# Shaping an antibody interface on a YdeI/OmpD-associated protein

The target is a bacterial protein of the bacteriocin-protection, YdeI or OmpD-associated family, possibly a single domain of it. Its site consists mostly of β-strands and neighboring loops.

Target sequence: MKYVTTIHQIGNNTGIEISEQQLEELGGGKKPLVVVTLNNHTYHSAVGKMEGKFLISLSAENRKKANVKGGDTLEVEILLDTKPRTVEVPEEFQAVLSKNKIAASAFENLAPSKRKAIVESILTAKTEETRQRRITKAIDTLSR

Starting antibody Fv: VH: EVQLVESGGGLIQPGGSLRLSCAASGFTISDSNMSWVRQAPGKGLEWVSVIFRTGSIYYADSVKGRFTISRDNSKNTLYLQMNSLRAEDTAVYYCARLPQPDQDYWGQGTLVTVSS VL: DIQMTQSPSSVSASVGDRVTITCRASQGVLNGLAWYQQKPGKAPKLLIYAASNLQSGVPSRFSGSGSGTDFTLTISSLQPEDFATYYCQQLTSFPPFTFGPGTKVDIK

This is the structural model for those sequences.
Amino acid sequence: MKYVTTIHQIGNNTGIEISEQQLEELGGGKKPLVVVTLNNHTYHSAVGKMEGKFLISLSAENRKKANVKGGDTLEVEILLDTKPRTVEVPEEFQAVLSKNKIAASAFENLAPSKRKAIVESILTAKTEETRQRRITKAIDTLSR
Amino acid sequence: EVQLVESGGGLIQPGGSLRLSCAASGFTISDSNMSWVRQAPGKGLEWVSVIFRTGSIYYADSVKGRFTISRDNSKNTLYLQMNSLRAEDTAVYYCARLPQPDQDYWGQGTLVTVSS
Amino acid sequence: DIQMTQSPSSVSASVGDRVTITCRASQGVLNGLAWYQQKPGKAPKLLIYAASNLQSGVPSRFSGSGSGTDFTLTISSLQPEDFATYYCQQLTSFPPFTFGPGTKVDIK
Repeated sequence: MKYVTTIHQIGNNTGIEISEQQLEELGGGKKPLVVVTLNNHTYHSAVGKMEGKFLISLSAENRKKANVKGGDTLEVEILLDTKPRTVEVPEEFQAVLSKNKIAASAFENLAPSKRKAIVESILTAKTEETRQRRITKAIDTLSR
Repeated sequence: EVQLVESGGGLIQPGGSLRLSCAASGFTISDSNMSWVRQAPGKGLEWVSVIFRTGSIYYADSVKGRFTISRDNSKNTLYLQMNSLRAEDTAVYYCARLPQPDQDYWGQGTLVTVSS
Repeated sequence: DIQMTQSPSSVSASVGDRVTITCRASQGVLNGLAWYQQKPGKAPKLLIYAASNLQSGVPSRFSGSGSGTDFTLTISSLQPEDFATYYCQQLTSFPPFTFGPGTKVDIK
């Protein structure tokens, strides 16, 4: 779907708003995975809810590539992302997830940014002991 | 210094044609979202047309099929070709950049009068 | 099409007065609303973009608020140079990018 919108400026971050009516037209629920195109630049993201608004994040990298800034009024194209955005899940974590259905379902239902945060926490561990602790903590949290 | 200078207005009979030009300096038209806005004498502002940076083009229903927006990037100029003109097209025509944070760009307008 | 209304159509006010102008859209326009000032014989001047953001070079006595369908332009302390006509414009979804009918602010 295409529509005209004005890029929100939120501190140092920016976002693309989508209305509830536009979400119904798009399909895929209120927090779908999306493919965003603006100024001939395409990137993957997800719809999140913030302060009563549905917003799609627009990172500094994507602002630079699209040559846009907060406050710009422009045409955007939003499509449902039919291929889930893959976070490179470490094999150790994938193996533990495969053995815990509750945690695996909870992980799949997380917003992409939250999945990425968990994976990055595990990947940035400096020791194997820390890595295993973070894997265990993630599974415990997801199993609640 | 940024400037937008419209030209090509004048008196024309109904059914006639005019081409408006908007010469830009101090910024690049092809990097901008550009519009035409008109104002009938003593009346409010009416949006006419837009050309987005991507080349996407839209018109008000009242001018669709009769008016054509275009740009010539080599001359840094926006155009409005107006065909099959009607009395209700009488207005001052402004070219403008769509709102954005850094600066507001509007021309001073060119008058089009459609009268027999 | 999204219809835009403004209230009041005109107001007489004195220097120093607080002036409030409202703009209403027939459908939600998110933050896609701009406010313009126009003086006789001149092009419009952008005051507010994205409903609430003050354009560079515009005095801080101007402010915008609202979202969705209901928007307000406020002049906290009217100055002699503020006597003009004020327009809102919605810039959302699909064209037409309709203007409100205007609010004339006159000296009392």

All structures and binding outcomes here are predictions, with no measurements behind them. Binder residues carry HC (heavy chain) or LC (light chain) and are numbered sequentially along each chain; unprefixed residues are the target's. Each mutant is compared with the parent, the best design so far.

## The V4 patch and CDR-H3

What happens with HC F52H in CDR-H2 and LC F97M in CDR-L3?

Result: The mutant is a far poorer predicted binder. In the parent, both phenylalanines rest against V4, and HC F52 also meets L74. The mutant cannot be placed reliably, perhaps because polar histidine and flexible methionine cover this hydrophobic patch less well.

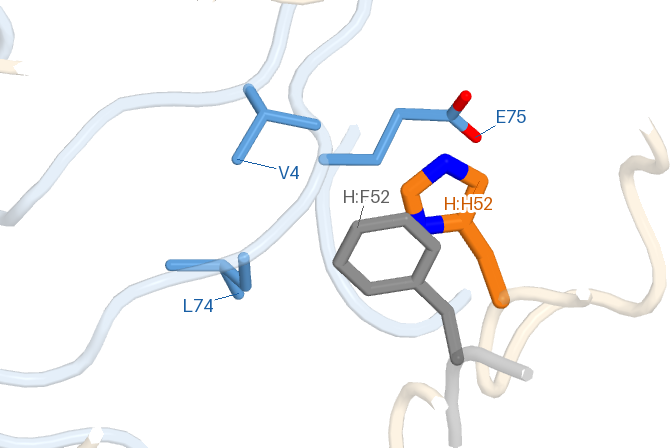
HC F52H, with the old side chain gray, the new one orange, and target V4, L74 and E75 blue. The close-ups each come from a single predicted structure, whose polar contacts are dashed; a bond that most other predictions lack is treated as absent in the text.

How about HC Q100R in CDR-H3 with LC G93S run in reverse, LC S93G, in CDR-L3?

Result: This pair comes out ahead in the prediction, and both mutations enter the parent. The glutamine only grazes K69, G71 and D72, whereas arginine lies against D72 and forms a salt bridge, despite positive K69 nearby. LC G93 keeps the backbone hydrogen bond to V4, which needs no side chain. The charge pairing may help, but neither mutation is tested alone.

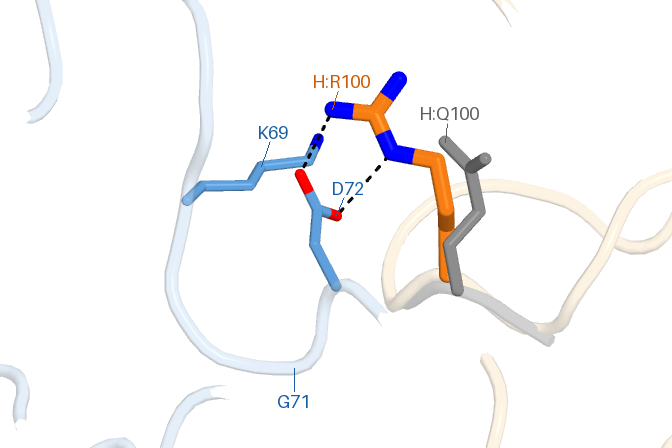
HC Q100R with target K69, G71 and D72.

What do HC L98M and HC D102N do within CDR-H3?

Result: They underperform in silico. HC position 98 skims T73 either way, while HC 102 loses its faint contact with K69. HC P101 gains a backbone hydrogen bond to K69, but HC R53 loses its bond to the N67 backbone and HC Y58 its packing against E75, losses that may outweigh the gain.

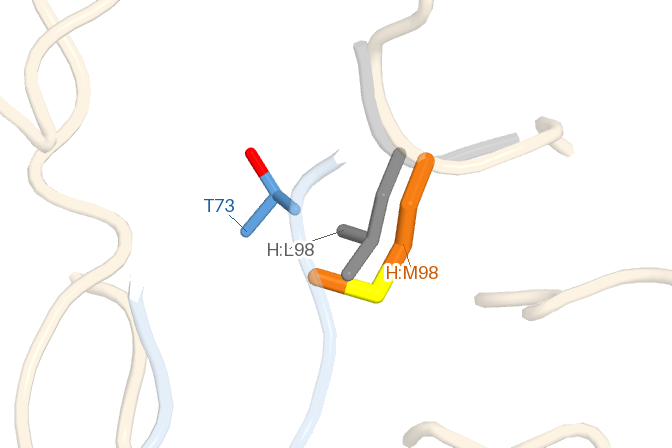
HC L98M beside target T73.

## The H8 and N39 regions

Suppose we combine LC N31Y in CDR-L1 with LC T92V in CDR-L3?

Result: The combination is computed to be strongly unfavorable. Tyrosine keeps asparagine's contact with H8 and adds target E17 and K53. Valine, lacking threonine's hydroxyl, loses a hydrogen bond to the V4 backbone. Packing also grows elsewhere, so the contacts do not readily explain so large a drop.

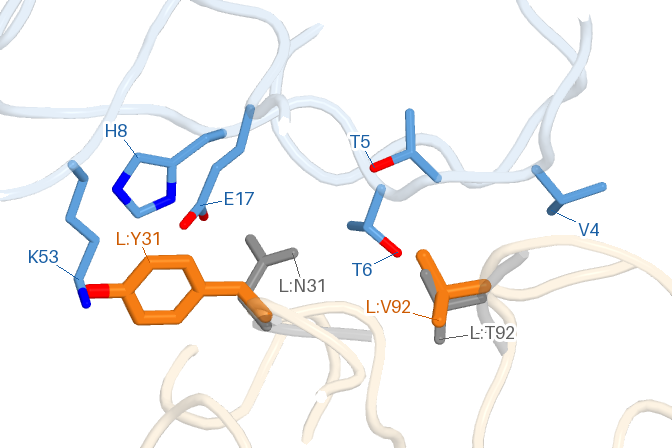
LC N31Y and LC T92V among target V4, T5, T6, H8, E17 and K53.

What if the CDR-H2 neighbors change together, as HC F52I and HC R53S?

Result: The mutant falls far behind in the prediction. It gives up the ring against V4 and L74, plus an arginine that touches N39 and bonds to the N67 backbone. No dependable pose emerges to show what the smaller replacements do.

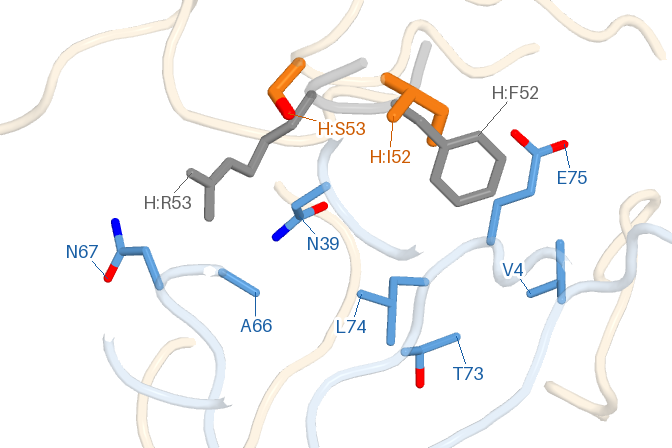
HC F52I and HC R53S laid onto the parent's pose, with target V4, N39, A66, N67, T73, L74 and E75.

How do HC N33Q in CDR-H1 and LC N31T fare?

Result: They make a poorer predicted binder. Glutamine, one methylene longer, trades a hydrogen bond to the T73 backbone for packing against L74. Threonine leaves H8 and only brushes target E17 and K53. New contacts from HC F52 to E75 and HC R53 to the A66 backbone apparently do not compensate.

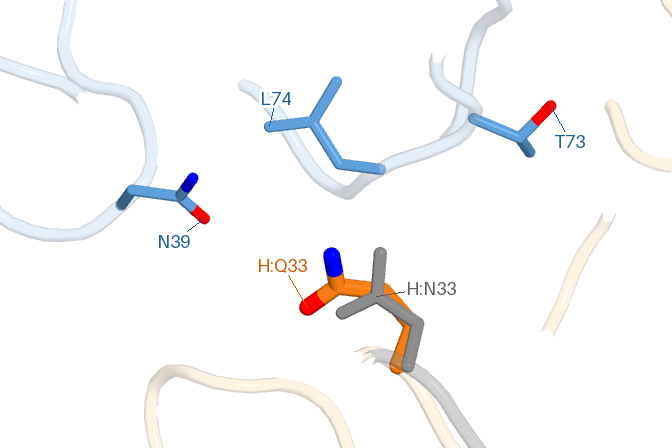
HC N33Q with target N39, T73 and L74.

## CDR-H2 and its light-chain partners

What follows from HC T54Q in CDR-H2 and the framework mutation LC Y49E?

Result: The pair underperforms badly in silico. HC position 54 exchanges packing against N39 for a hydrogen bond to E75, while LC 49 still meets G71. A carboxylate may be costly to bury where an aromatic ring sits in the parent, though either mutation could be responsible.

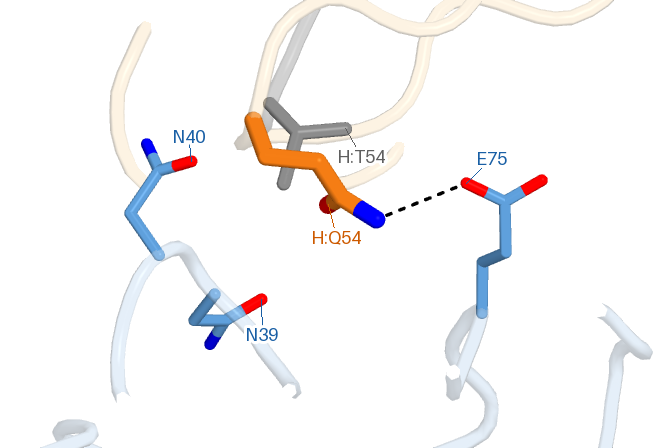
HC T54Q with target N39, N40 and E75.

Where would you place HC F52N with LC N31T?

Result: It comes out far behind in the prediction. The parent's contacts with V4, L74 and H8 cannot be followed, because the mutant's placement is uncertain. Small, polar asparagine seems a poor match for valine and leucine.

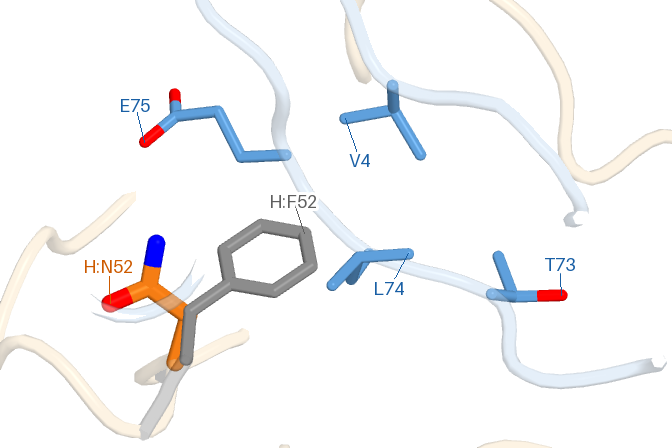
HC F52N laid onto the parent's pose, with target V4, T73, L74 and E75.

And HC F52G with LC G93S, which restores the starting serine?

Result: This is a much poorer predicted binder. Glycine scarcely reaches V4 and E75, and the pose shifts. LC S93 bonds to T5, H8 and E17 instead of V4, while the heavy chain loses its links to T73, N67 and N39 and finds others. The missing ring may normally help hold the chains in register.

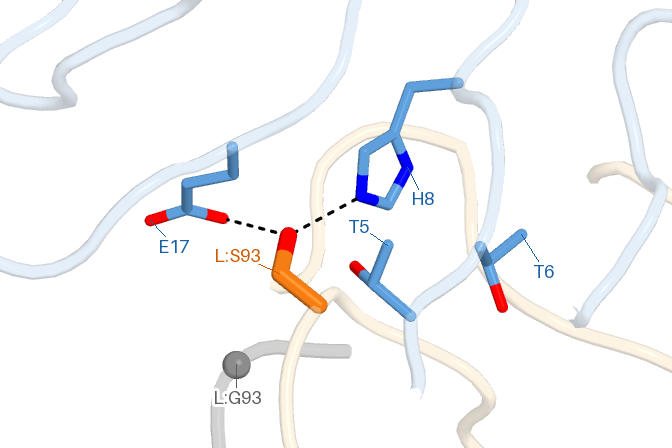
LC G93S, with the parent laid onto the new pose, near target T5, T6, H8 and E17.

What about HC R53T together with LC F94G in CDR-L3?

Result: The prediction is about level, and the parent stays. Threonine hydrogen-bonds to N39 in place of arginine's bond to N67. LC position 94 loses its packing against K2, and LC G93 its bond to V4. New packing, HC F52 on E75 and LC T92 on T5, may offset this.

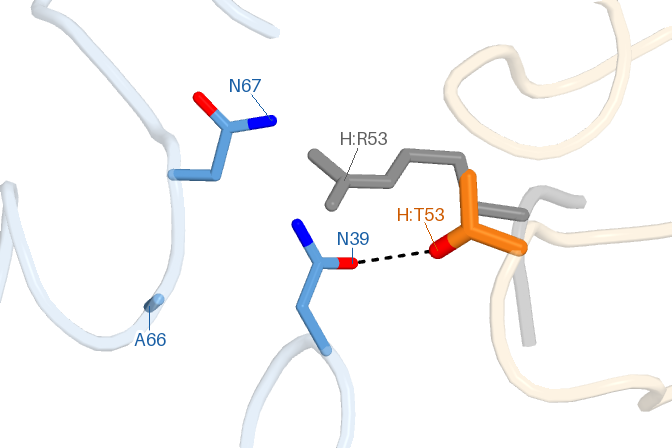
HC R53T with target N39, A66 and N67.

## Around D72 and T6

How does HC I29L in CDR-H1 combine with HC R100S?

Result: The computed effect is roughly neutral, and neither mutation is kept. HC position 29 has no lasting target contact either way. Serine replaces the salt bridge to D72 with a hydrogen bond and removes the like charge near K69, suggesting that a neutral donor can serve here.

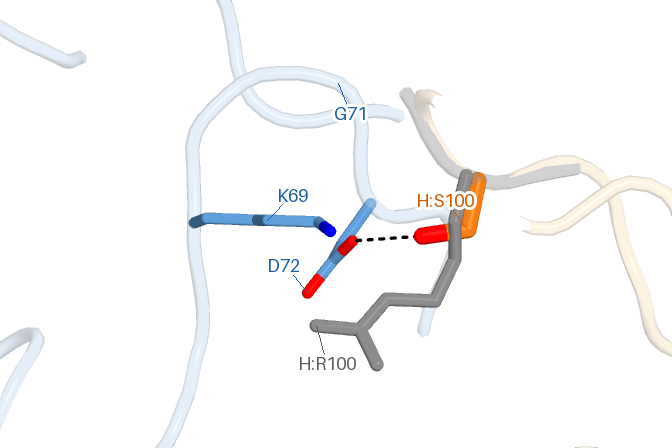
HC R100S with target K69, G71 and D72.

What would you expect of LC A50T in CDR-L2 with LC F97V?

Result: They are computed to be highly unfavorable. The parent's alanine lightly touches T6, and its phenylalanine covers V4. Threonine might crowd the first or valine fall short of the second, but there is no trustworthy pose to tell us.

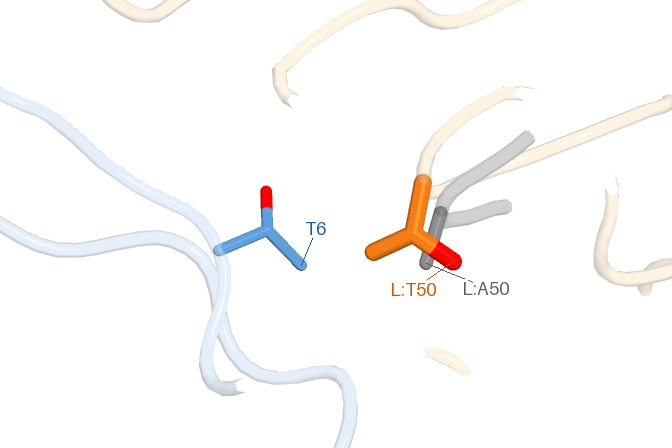
LC A50T beside target T6.

And of HC Y58N in CDR-H2 with HC P101T in CDR-H3?

Result: The mutant greatly underperforms in silico. In the parent, tyrosine both packs against and hydrogen-bonds to E75, while proline rests on K69 and G71. The mutant has no convincing placement; shorter reach and a looser loop are possible causes.

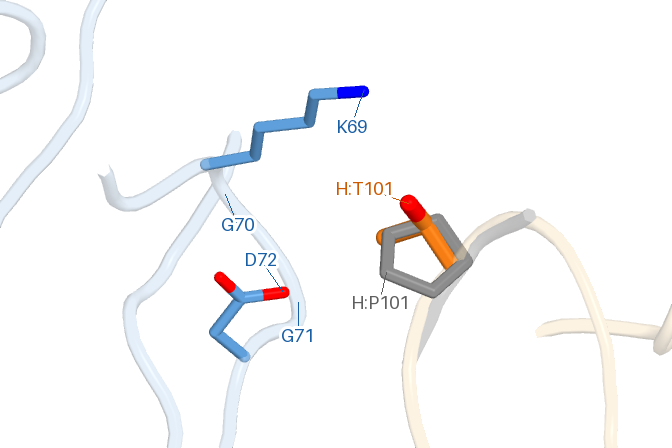
HC P101T with target K69, G70, G71 and D72.

## CDR-H2 and the light-chain loops

How does the interface respond to HC F52V with LC N31S?

Result: The prediction puts it far behind. No reliable pose shows what becomes of the V4, L74 and H8 contacts. As with isoleucine, hydrophobicity without the broad ring appears insufficient at HC 52, although the second mutation clouds that reading.

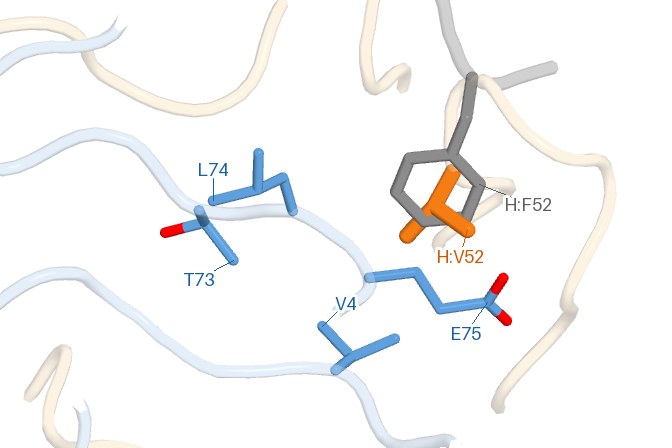
HC F52V with target V4, T73, L74 and E75.

What do two aliphatic replacements, HC R53L and LC G93I, bring?

Result: They are computed to be unfavorable. Leucine still meets N39 but cannot make arginine's bond to N67, while isoleucine preserves the backbone bond to V4. Since the HC R53T mutant holds level with a substitute hydrogen bond, some polar contact may be useful here.

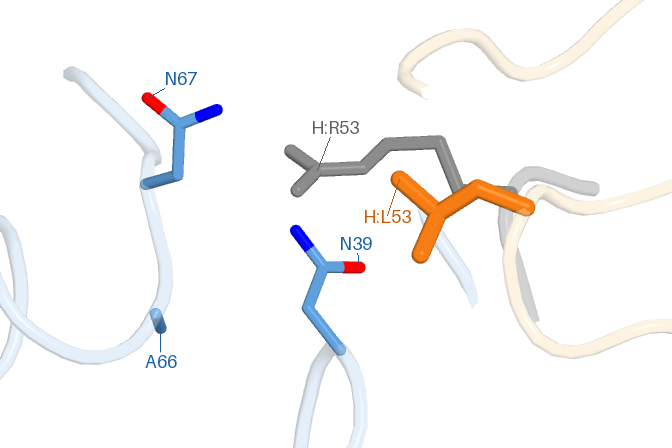
HC R53L with target N39, A66 and N67.

What about HC I57T in CDR-H2 with LC T92W?

Result: The mutant far outperforms the parent in silico, and both mutations carry forward. Tryptophan gives up threonine's bond to the V4 backbone and lies against T5 and the helix residue Q22; HC F52 adds packing on E75. HC position 57 makes no stable target contact before or after, so the large indole is the likelier contributor, though it is not isolated.

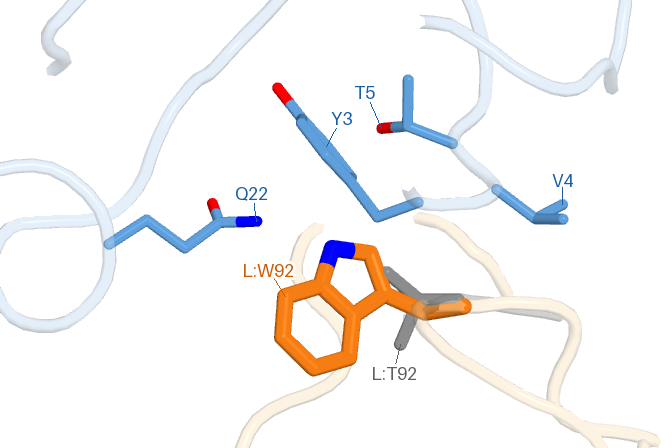
LC T92W with target Y3, V4, T5 and Q22.

How do HC S32N in CDR-H1 and HC S56R in CDR-H2 compare?

Result: They roughly tie with the parent in the prediction and are not retained. HC position 32 stays off the target. Arginine turns serine's hydrogen bond to E75 into a salt bridge, but its closeness to positive K2 may cancel the benefit.

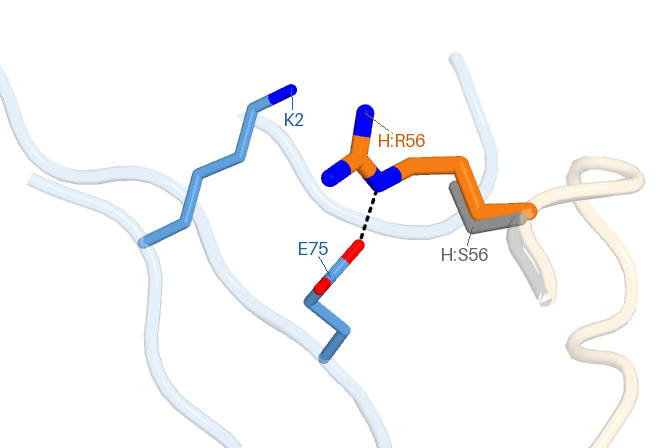
HC S56R with target K2 and E75.

## The whole interface

The best design carries HC I57T, HC Q100R, LC T92W and LC S93G. It is a far better predicted binder than the start, with a confidently modelled interface.

Final sequence: VH: EVQLVESGGGLIQPGGSLRLSCAASGFTISDSNMSWVRQAPGKGLEWVSVIFRTGSTYYADSVKGRFTISRDNSKNTLYLQMNSLRAEDTAVYYCARLPRPDQDYWGQGTLVTVSS VL: DIQMTQSPSSVSASVGDRVTITCRASQGVLNGLAWYQQKPGKAPKLLIYAASNLQSGVPSRFSGSGSGTDFTLTISSLQPEDFATYYCQQLWGFPPFTFGPGTKVDIK

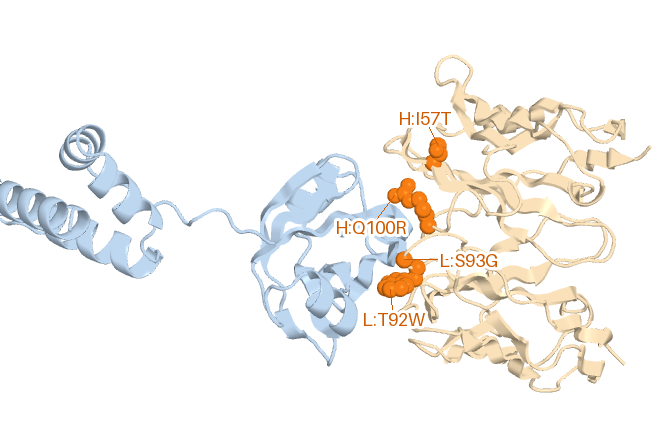
The final complex, with the target pale blue, the binder pale orange, and side chains that differ from the start as orange spheres.

What does this target want? Because the mutations come in pairs, preferences at single positions remain inferences. The predictions favor aromatic cover: phenylalanines at HC 52 and LC 97 over the V4 and L74 patch, and tryptophan at LC 92 against T5 and Q22.

Around that core, they favor polar partners: asparagine at HC 33 for the T73 backbone, arginine or threonine at HC 53 for N67 or N39, and arginine or serine at HC 56 for E75 and at HC 100 for D72. They also favor retaining HC T54, HC Y58, HC P101, LC N31, LC Y49 and LC G93.

The predictions argue against replacing the central rings with smaller or polar side chains, although losing the LC F94 ring appears tolerable. They also caution against assuming that an extra contact or salt bridge helps, especially with a like charge nearby.